The surface this antibody Fv covers on its target, a CdiI immunity protein domain-containing protein from Streptomyces, runs from a loop near the N-terminus across a charged helix to a patch of methionine, phenylalanine and leucine side chains. All structures and binding effects described here are computed predictions, not measurements.

Target sequence: MTGRDMSDRDMSDRELIEMVRDRTGMFGLNGSYYPTAMFLTGLDLGTSGRLLDGFREWLLARKGEESSFTWMLLVIEDAFPGTGPRHWASLTESQQQSAVDHLFDLLIAFLVERQPAGR

Starting design: VH: QVQLVQSGAEVKKPGSSVKVSCKASGGTFNSFVISWVRQAPGQGLEYLGYIITRVGFTNYNEKFKGRVTITADKSTSTAYMELSSLRSEDTAVYYCAREIWTSKSGGNSLDVWGQGTMVTVSS VL: DVVMTQSPLSLPVTLGQPASISCRSSQSLEDIRGNNALNWFQQRPGQSPRRLIYKASNRSSGVPDRFSGSGSGTDFTLKISRVEAEDVGVYYCMQDLQGPPTFGQGTKLEIK

Predicted structure:
């Protein structure tokens, strides 16, 4: 079973994000939304913009209407339907943790769709 | 299976630098997080930092105040740890250890260790 | 940094008897998914550390079932149901919830 483990292939973008999610404290992440989003932007820079390429567009397609929001705001809006920027400026610790969890859910879903099953 | 083989023992003067290598074999280097841990003689374990080999992302224990640099060379499947401005207190065995992460099994923190590299700093 | 405190620091044990090592953290090691980021390592004399337990209670591959881990939050225990001669060495707990990872002081297990 383990003789053909995953060590024979490069880590995918999805696996990188899943690892970060599994080990958030090791990366200095404490469940605050914007620091987590900024960290992901830093990883994206380390991949020369590959990691998050298309994510904002994917979020817009999910929303179903045009928006000028950054991907960071689109994620919060998706996490708290029916709310707006005034609410998002004062999220409680619990709400920020929920937004972070939602961010990882959306990002992983996006990465799965970008790299179809079997890869 | 997967092995981490480190470079040989070093004797250094205070104020100099040391660079320890950690070569991975038997696996795919780009799936690793390589961590560095040290152990002074007769003492416990102390974490130095890590590198995510796929992207070159590093994070360091602040205790070392920018004295540690961790790098990786994908073409040779080798990670490096460089410690500068050496002091006698830096005398220790330096280990590399890996974590492999997959979507199936998740993370396996520090599941494979190198044999260790003794670094002696003497005046 | 998260402080990890082990007790006892020295553990003489008669062969075939149980052993228990305690590890306490200065803050909860429970992550958002309910896992406890607590690992146990064994270092035999002259050897590199070997991981025994991860996520508080999961045995690493090849680790005998006489080793078990338990606990949650801030209090964790490593148990050896029947100590064998090969179990001599130093045992470390390590947290990897918050960077940097930090280790306990170690517990030296010796045969009486």

Numbering is sequential along each chain, and binder residues are marked heavy-chain or light-chain. Each candidate is made from, and compared with, the parent: the best design so far.

## Candidate 1: Thr28Tyr

Heavy-chain Thr28, in CDR-H1, hydrogen-bonds to the backbone of target Ser7, Asp8 and Arg9. What does Thr28Tyr do?

Prediction: The candidate is superior by the score and becomes the parent. Tyrosine gives up those bonds and rests against target Arg9 and Asp10, while heavy-chain Ser31 gains a hydrogen bond to the target Met11 backbone. The new fit along the loop may outweigh the losses.

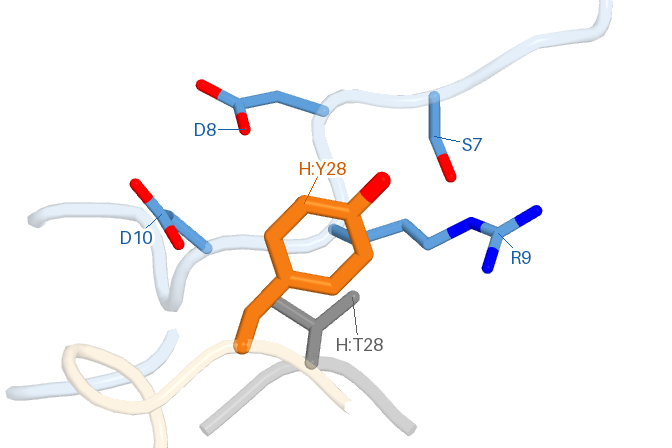
Heavy-chain Thr28Tyr, with the old side chain gray, the new one orange, and target Ser7, Asp8, Arg9 and Asp10 blue. Only one of the repeated predictions is pictured each time, with dashes for its possible hydrogen bonds; the description keeps to bonds found in a majority of the models.

## Candidate 2: Gln98His

Light-chain Gln98, in CDR-L3, only grazes target Gly25 and Met26. Does Gln98His matter?

Prediction: It gives a far poorer predicted binder. Histidine merely brushes Gly25, but heavy-chain Ser31 and Trp101 lose hydrogen bonds to the target, and light-chain Arg33 sits near the like-charged target Arg21. The damage may be indirect.

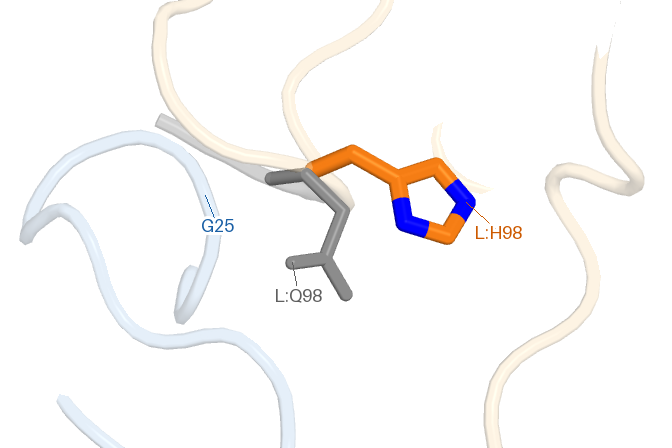
Light-chain Gln98His beside target Gly25, with the old binder laid onto the new pose.

## Candidate 3: Tyr28Ser

Heavy-chain Tyr28 leans on target Arg9 and Asp10. How does Tyr28Ser compare?

Prediction: The edit is predicted to be about neutral, and the parent keeps tyrosine. Serine hydrogen-bonds with target Ser7 and Asp10, while heavy-chain Ser31 loses its bonds to the target backbone. This loop seems to accept more than one set of contacts.

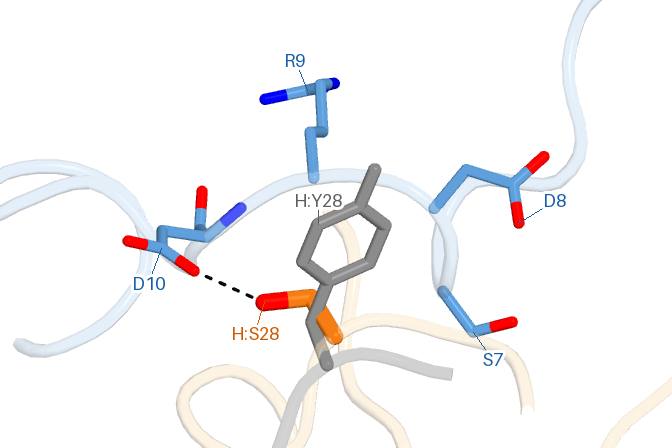
Heavy-chain Tyr28Ser with target Ser7 through Asp10.

## Candidate 4: Tyr28Gln and Val55Leu

Heavy-chain Val55, in CDR-H2, contacts target Gly46 and Thr47. What if Val55Leu accompanies heavy-chain Tyr28Gln, which removes the ring beside target Arg9 and Asp10?

Prediction: The pair is inferior by the score. Glutamine shifts to target Asp8, leucine shifts to target Leu16 and Leu43, and heavy-chain Ser109 loses its hydrogen bond to target Arg23. Either edit could be responsible.

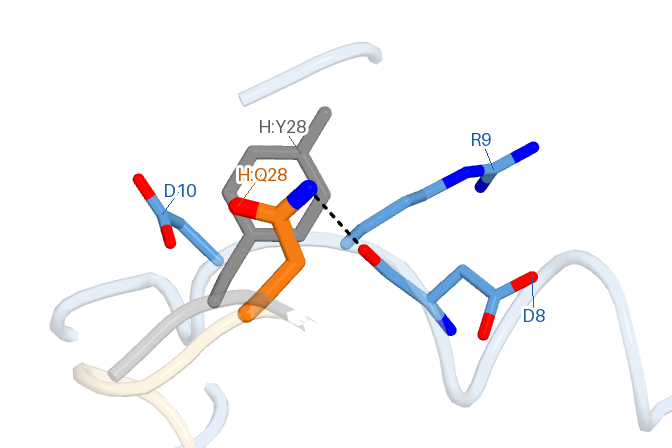
Heavy-chain Tyr28Gln with target Asp8, Arg9 and Asp10.

## Candidate 5: Ile52Glu

Heavy-chain Ile52, in CDR-H2, sits against target Met19 and Phe27. What follows from Ile52Glu?

Prediction: The edit is predicted to be strongly deleterious. The complex cannot be modelled reliably, so the new contacts are unknown. Burying a charge against hydrophobic side chains is the likely cost.

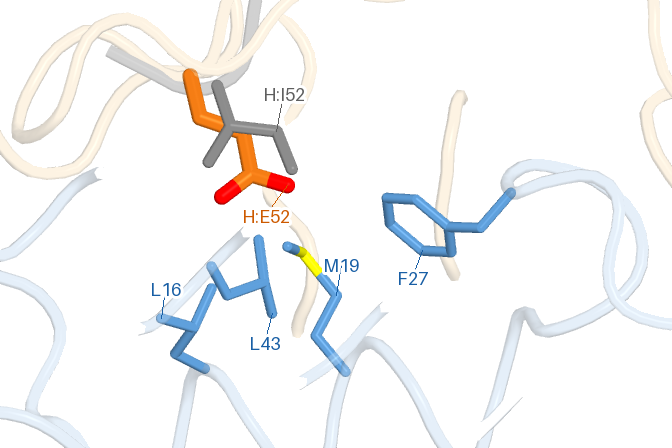
Heavy-chain Ile52Glu laid onto the parent's pose, with target Leu16, Met19, Phe27 and Leu43.

## Candidate 6: Tyr28Glu and Arg33Tyr

Heavy-chain Tyr28 touches target Arg9 and Asp10, and light-chain Arg33, in CDR-L1, forms a salt bridge with target Asp22. How do Tyr28Glu and Arg33Tyr fare together?

Prediction: This is a much poorer predicted binder. Glutamate touches Arg9 without a salt bridge, the new tyrosine hardly reaches target Arg21, and heavy-chain Ser31 loses its bonds to the target backbone. Losing the Asp22 bridge plausibly contributes, though neither edit is tested alone.

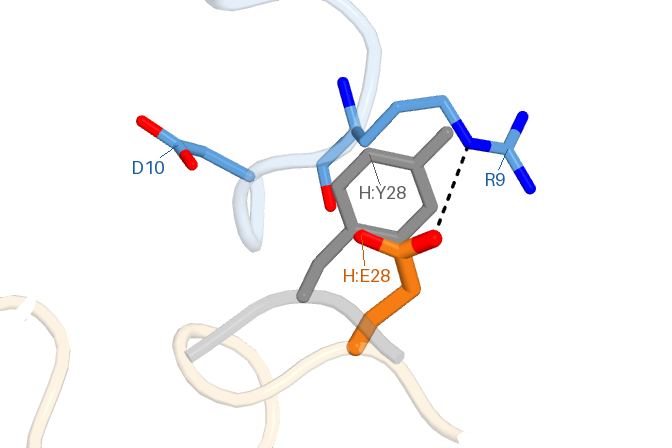
Heavy-chain Tyr28Glu with target Arg9 and Asp10.

## Candidate 7: Asn59Leu and Trp101Leu

Heavy-chain Asn59, in CDR-H2, skims target Met26 and Phe27. Heavy-chain Trp101, in CDR-H3, spans target Glu15, Glu18, Met19 and Asp22, hydrogen-bonding to the last. What about Asn59Leu with Trp101Leu?

Prediction: The candidate is far inferior by the score. Heavy-chain Leu59 only brushes target Gly28, and heavy-chain Leu101 retains just Met19. Smaller and unable to hydrogen-bond, the leucine side chain probably suits this acidic helix face less well, although Asn59Leu may share the blame.

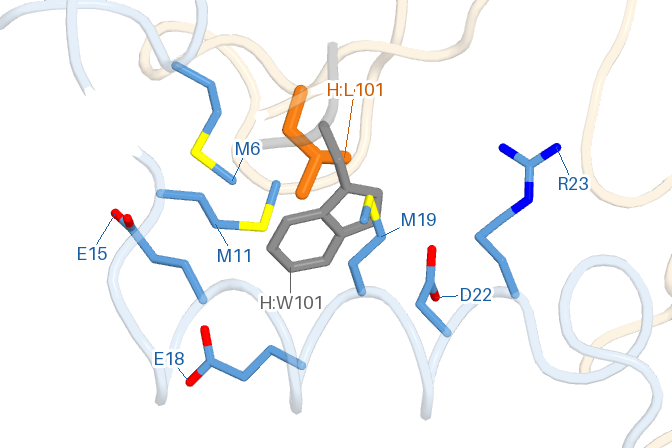
Heavy-chain Trp101Leu with target residues including Glu15, Glu18, Met19 and Asp22.

## Candidate 8: Asp96Asn

Light-chain Asp96, in CDR-L3, meets target Arg23 through a salt bridge and a backbone hydrogen bond. What does Asp96Asn change?

Prediction: The edit is predicted to be deleterious. The backbone bond survives, but the bridge goes, as does the bond from heavy-chain Ser109 to Arg23. Asparagine is nearly the same shape as aspartate, which points to the missing charge.

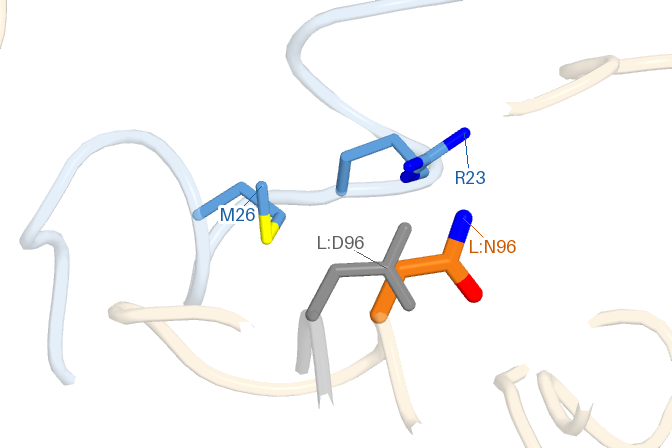
Light-chain Asp96Asn with target Arg23 and Met26.

## Candidate 9: Asn59Val and Leu97Tyr

Heavy-chain Asn59 lightly touches target Met26 and Phe27, while light-chain Leu97, in CDR-L3, grazes target Gly25 and Met26. Where do Asn59Val and Leu97Tyr lead?

Prediction: They make a poorer predicted binder. The tyrosine's backbone hydrogen-bonds to that of Met26, but heavy-chain Phe57 leaves target Leu43 and heavy-chain Trp101 loses its bond to target Asp22. The rearrangement may cost more than it adds.

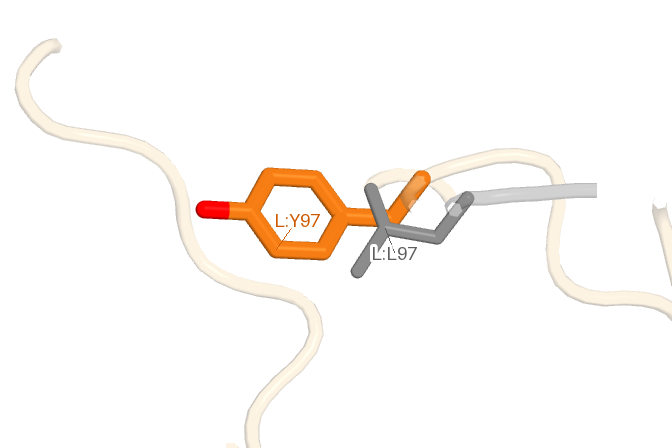
Light-chain Leu97Tyr, with no target residue close enough to be drawn.

## Candidate 10: Tyr28Thr and Asn30Ser

In CDR-H1, heavy-chain Tyr28 rests on target Arg9 and Asp10, and heavy-chain Asn30 just reaches target Asp10 and Met11. What happens with Tyr28Thr plus Asn30Ser?

Prediction: By the score, the result is inferior. Threonine again bonds to the target Ser7 and Arg9 backbone, and serine to Asp10, while heavy-chain Ser31 loses its bonds to the target backbone. This agrees with the earlier preference for tyrosine over threonine, leaving the effect of Asn30Ser unresolved.

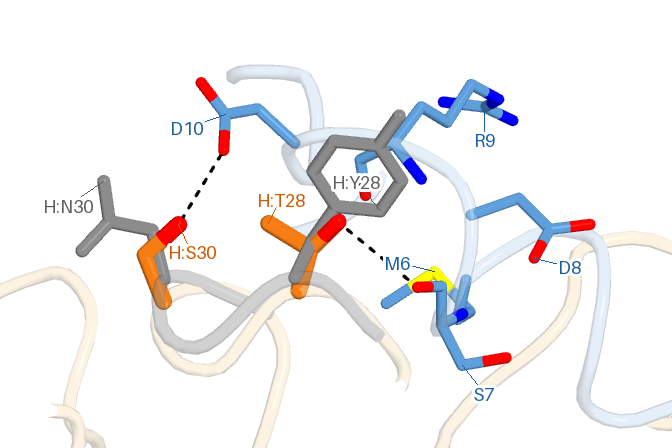
Heavy-chain Tyr28Thr and Asn30Ser with target Met6 through Asp10.

## Candidate 11: Trp101Pro and Arg33Asn

Heavy-chain Trp101 lies along the target helix from Glu15 to Asp22, where light-chain Arg33 makes its salt bridge. What comes of Trp101Pro with Arg33Asn?

Prediction: The combination is predicted to be deleterious. Proline touches target Met11 and Met19, and asparagine finds no lasting contact. Both positions let go of Asp22, a plausible cause that cannot be pinned on one edit.

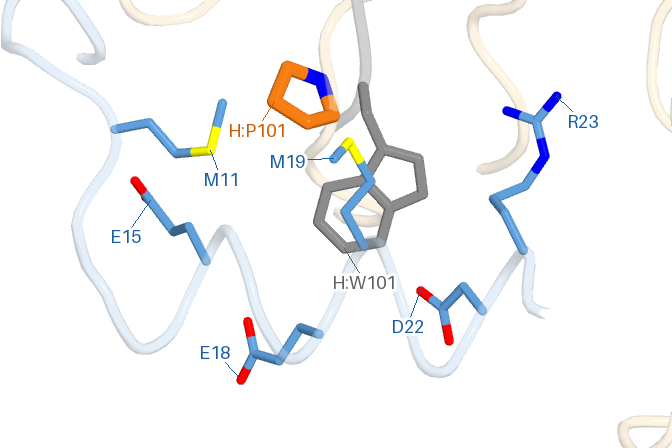
Heavy-chain Trp101Pro with target residues including Met11, Met19 and Asp22.

## Candidate 12: Ser103Asp and Leu97Tyr

Heavy-chain Ser103, in CDR-H3, brushes target Glu18, as light-chain Leu97 does target Gly25 and Met26. How does Ser103Asp with Leu97Tyr compare?

Prediction: It is inferior by the score. Aspartate forms a salt bridge with target Arg14 but sits near the like-charged Glu15, which may offset the gain. Tyrosine repeats its backbone bond with Met26, and heavy-chain Phe57 again leaves target Leu43, so Leu97Tyr is also suspect.

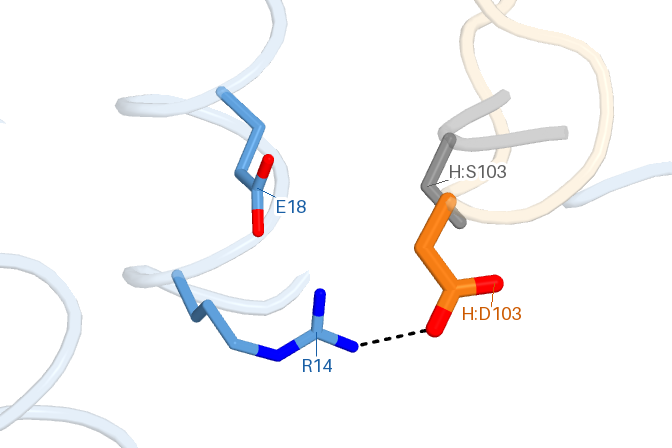
Heavy-chain Ser103Asp with target Arg14 and Glu18.

## Candidate 13: Ser31Asp and Ile32Leu

Heavy-chain Ser31, in CDR-H1, hydrogen-bonds to the backbone of target Arg9 and Met11. Light-chain Ile32, in CDR-L1, skims target Arg21 and Asp22. What do Ser31Asp and Ile32Leu bring?

Prediction: The candidate is a poorer predicted binder. Aspartate keeps the Met11 bond and trades the Arg9 bond for a salt bridge, while leucine only grazes Arg21. These contacts do not readily explain the decline.

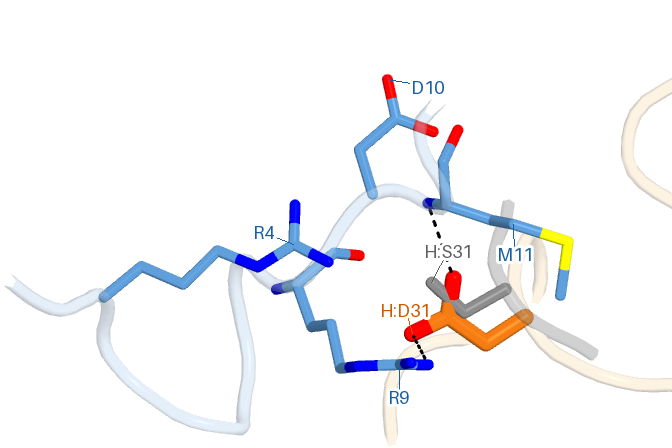
Heavy-chain Ser31Asp with target Arg4, Arg9, Asp10 and Met11.

## Candidate 14: Asp96Leu

Light-chain Asp96 pairs with target Arg23, close to target Met26. What is the effect of Asp96Leu?

Prediction: It is predicted to be deleterious. Leucine settles against Met26 but drops the bonds to Arg23, and contacts with target Asp22 thin out. As with asparagine, an uncharged side chain seems unable to replace the salt bridge.

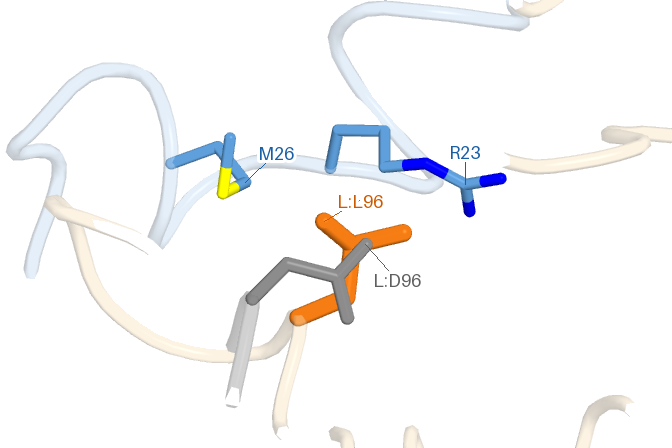
Light-chain Asp96Leu with target Arg23 and Met26.

## Candidate 15: Ser103Asn and Gly99Trp

Heavy-chain Ser103 just reaches target Glu18, and light-chain Gly99, in CDR-L3, bonds backbone to backbone with target Gly25. What about Ser103Asn with Gly99Trp?

Prediction: The score is about level, so the parent stays. Asparagine brushes target Glu15 and Glu18, while tryptophan exchanges the Gly25 bond for contact with target Met26. Gain and loss may cancel.

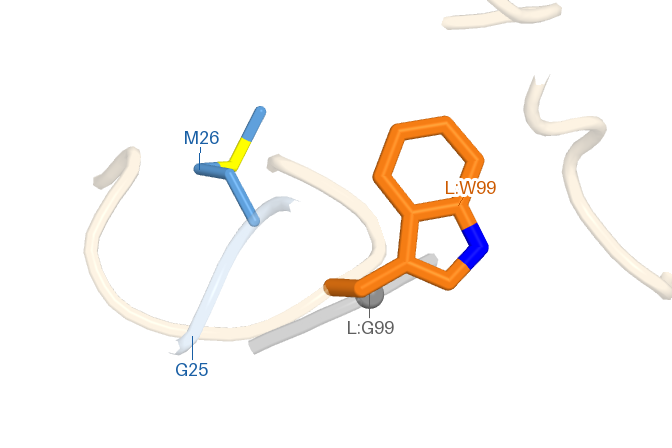
Light-chain Gly99Trp with target Gly25 and Met26.

## Candidate 16: Trp101Tyr and Gly107Ser

In CDR-H3, heavy-chain Trp101 covers target Glu15, Glu18, Met19 and Asp22, while heavy-chain Gly107 grazes target Asp22 and Arg23. How do Trp101Tyr and Gly107Ser fare?

Prediction: The candidate is a far better predicted binder and becomes the parent. Tyrosine preserves the helix contacts and the Asp22 hydrogen bond, and the new serine bonds to Arg23 as heavy-chain Ser109 lets go. Heavy-chain Ser103 gains hydrogen bonds to Glu15 and Glu18, and light-chain Ile32 closes on Asp22. The loop probably fits the helix more snugly, but neither edit can take sole credit.

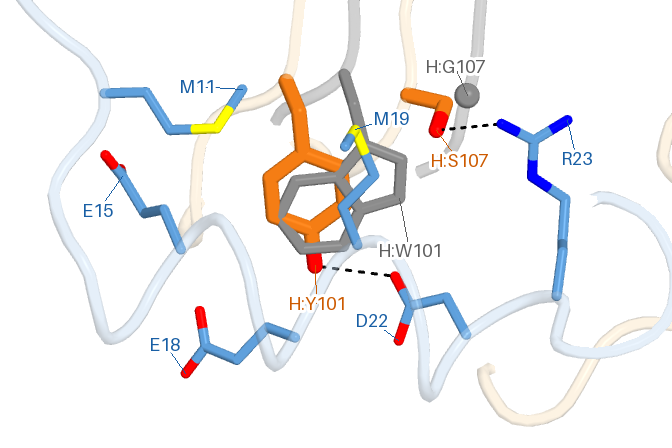
Heavy-chain Trp101Tyr and Gly107Ser with target Met11, Glu15, Glu18, Met19, Asp22 and Arg23.

## The final design

The best design is candidate 16, which carries heavy-chain Thr28Tyr, Trp101Tyr and Gly107Ser and is a far better predicted binder than the start.

Final sequence: VH: QVQLVQSGAEVKKPGSSVKVSCKASGGYFNSFVISWVRQAPGQGLEYLGYIITRVGFTNYNEKFKGRVTITADKSTSTAYMELSSLRSEDTAVYYCAREIYTSKSGSNSLDVWGQGTMVTVSS VL: DVVMTQSPLSLPVTLGQPASISCRSSQSLEDIRGNNALNWFQQRPGQSPRRLIYKASNRSSGVPDRFSGSGSGTDFTLKISRVEAEDVGVYYCMQDLQGPPTFGQGTKLEIK

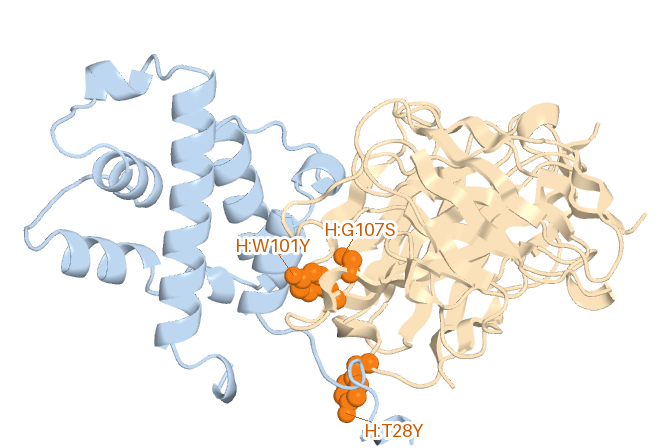
The final complex, with the target pale blue, the binder pale orange and the side chains that differ from the start as orange spheres.

## What this target wants

Along the charged helix, the predictions favor complementary partners. Target Arg23 pairs with light-chain Asp96, where both uncharged replacements fall behind, and with heavy-chain Glu99, which is never edited. Target Asp22 pairs with light-chain Arg33, whose replacements also fall behind, though only in paired edits.

At heavy-chain position 101, they favor an aromatic ring that can donate a hydrogen bond, best of all tyrosine together with serine at heavy-chain 107. Candidates with leucine or proline in place of the ring do worse.

Against target Met19 and Phe27, they favor keeping the hydrophobic heavy-chain Ile52 and avoiding glutamate. The target's N-terminal loop allows more choice, with tyrosine and serine about equal at heavy-chain 28.

Finally, the predictions argue against histidine at light-chain 98, despite how little that position touches, and against counting on an extra salt bridge. Candidates with aspartate at heavy-chain 31 or 103 gain one, yet both, each carrying another edit, are poorer predicted binders.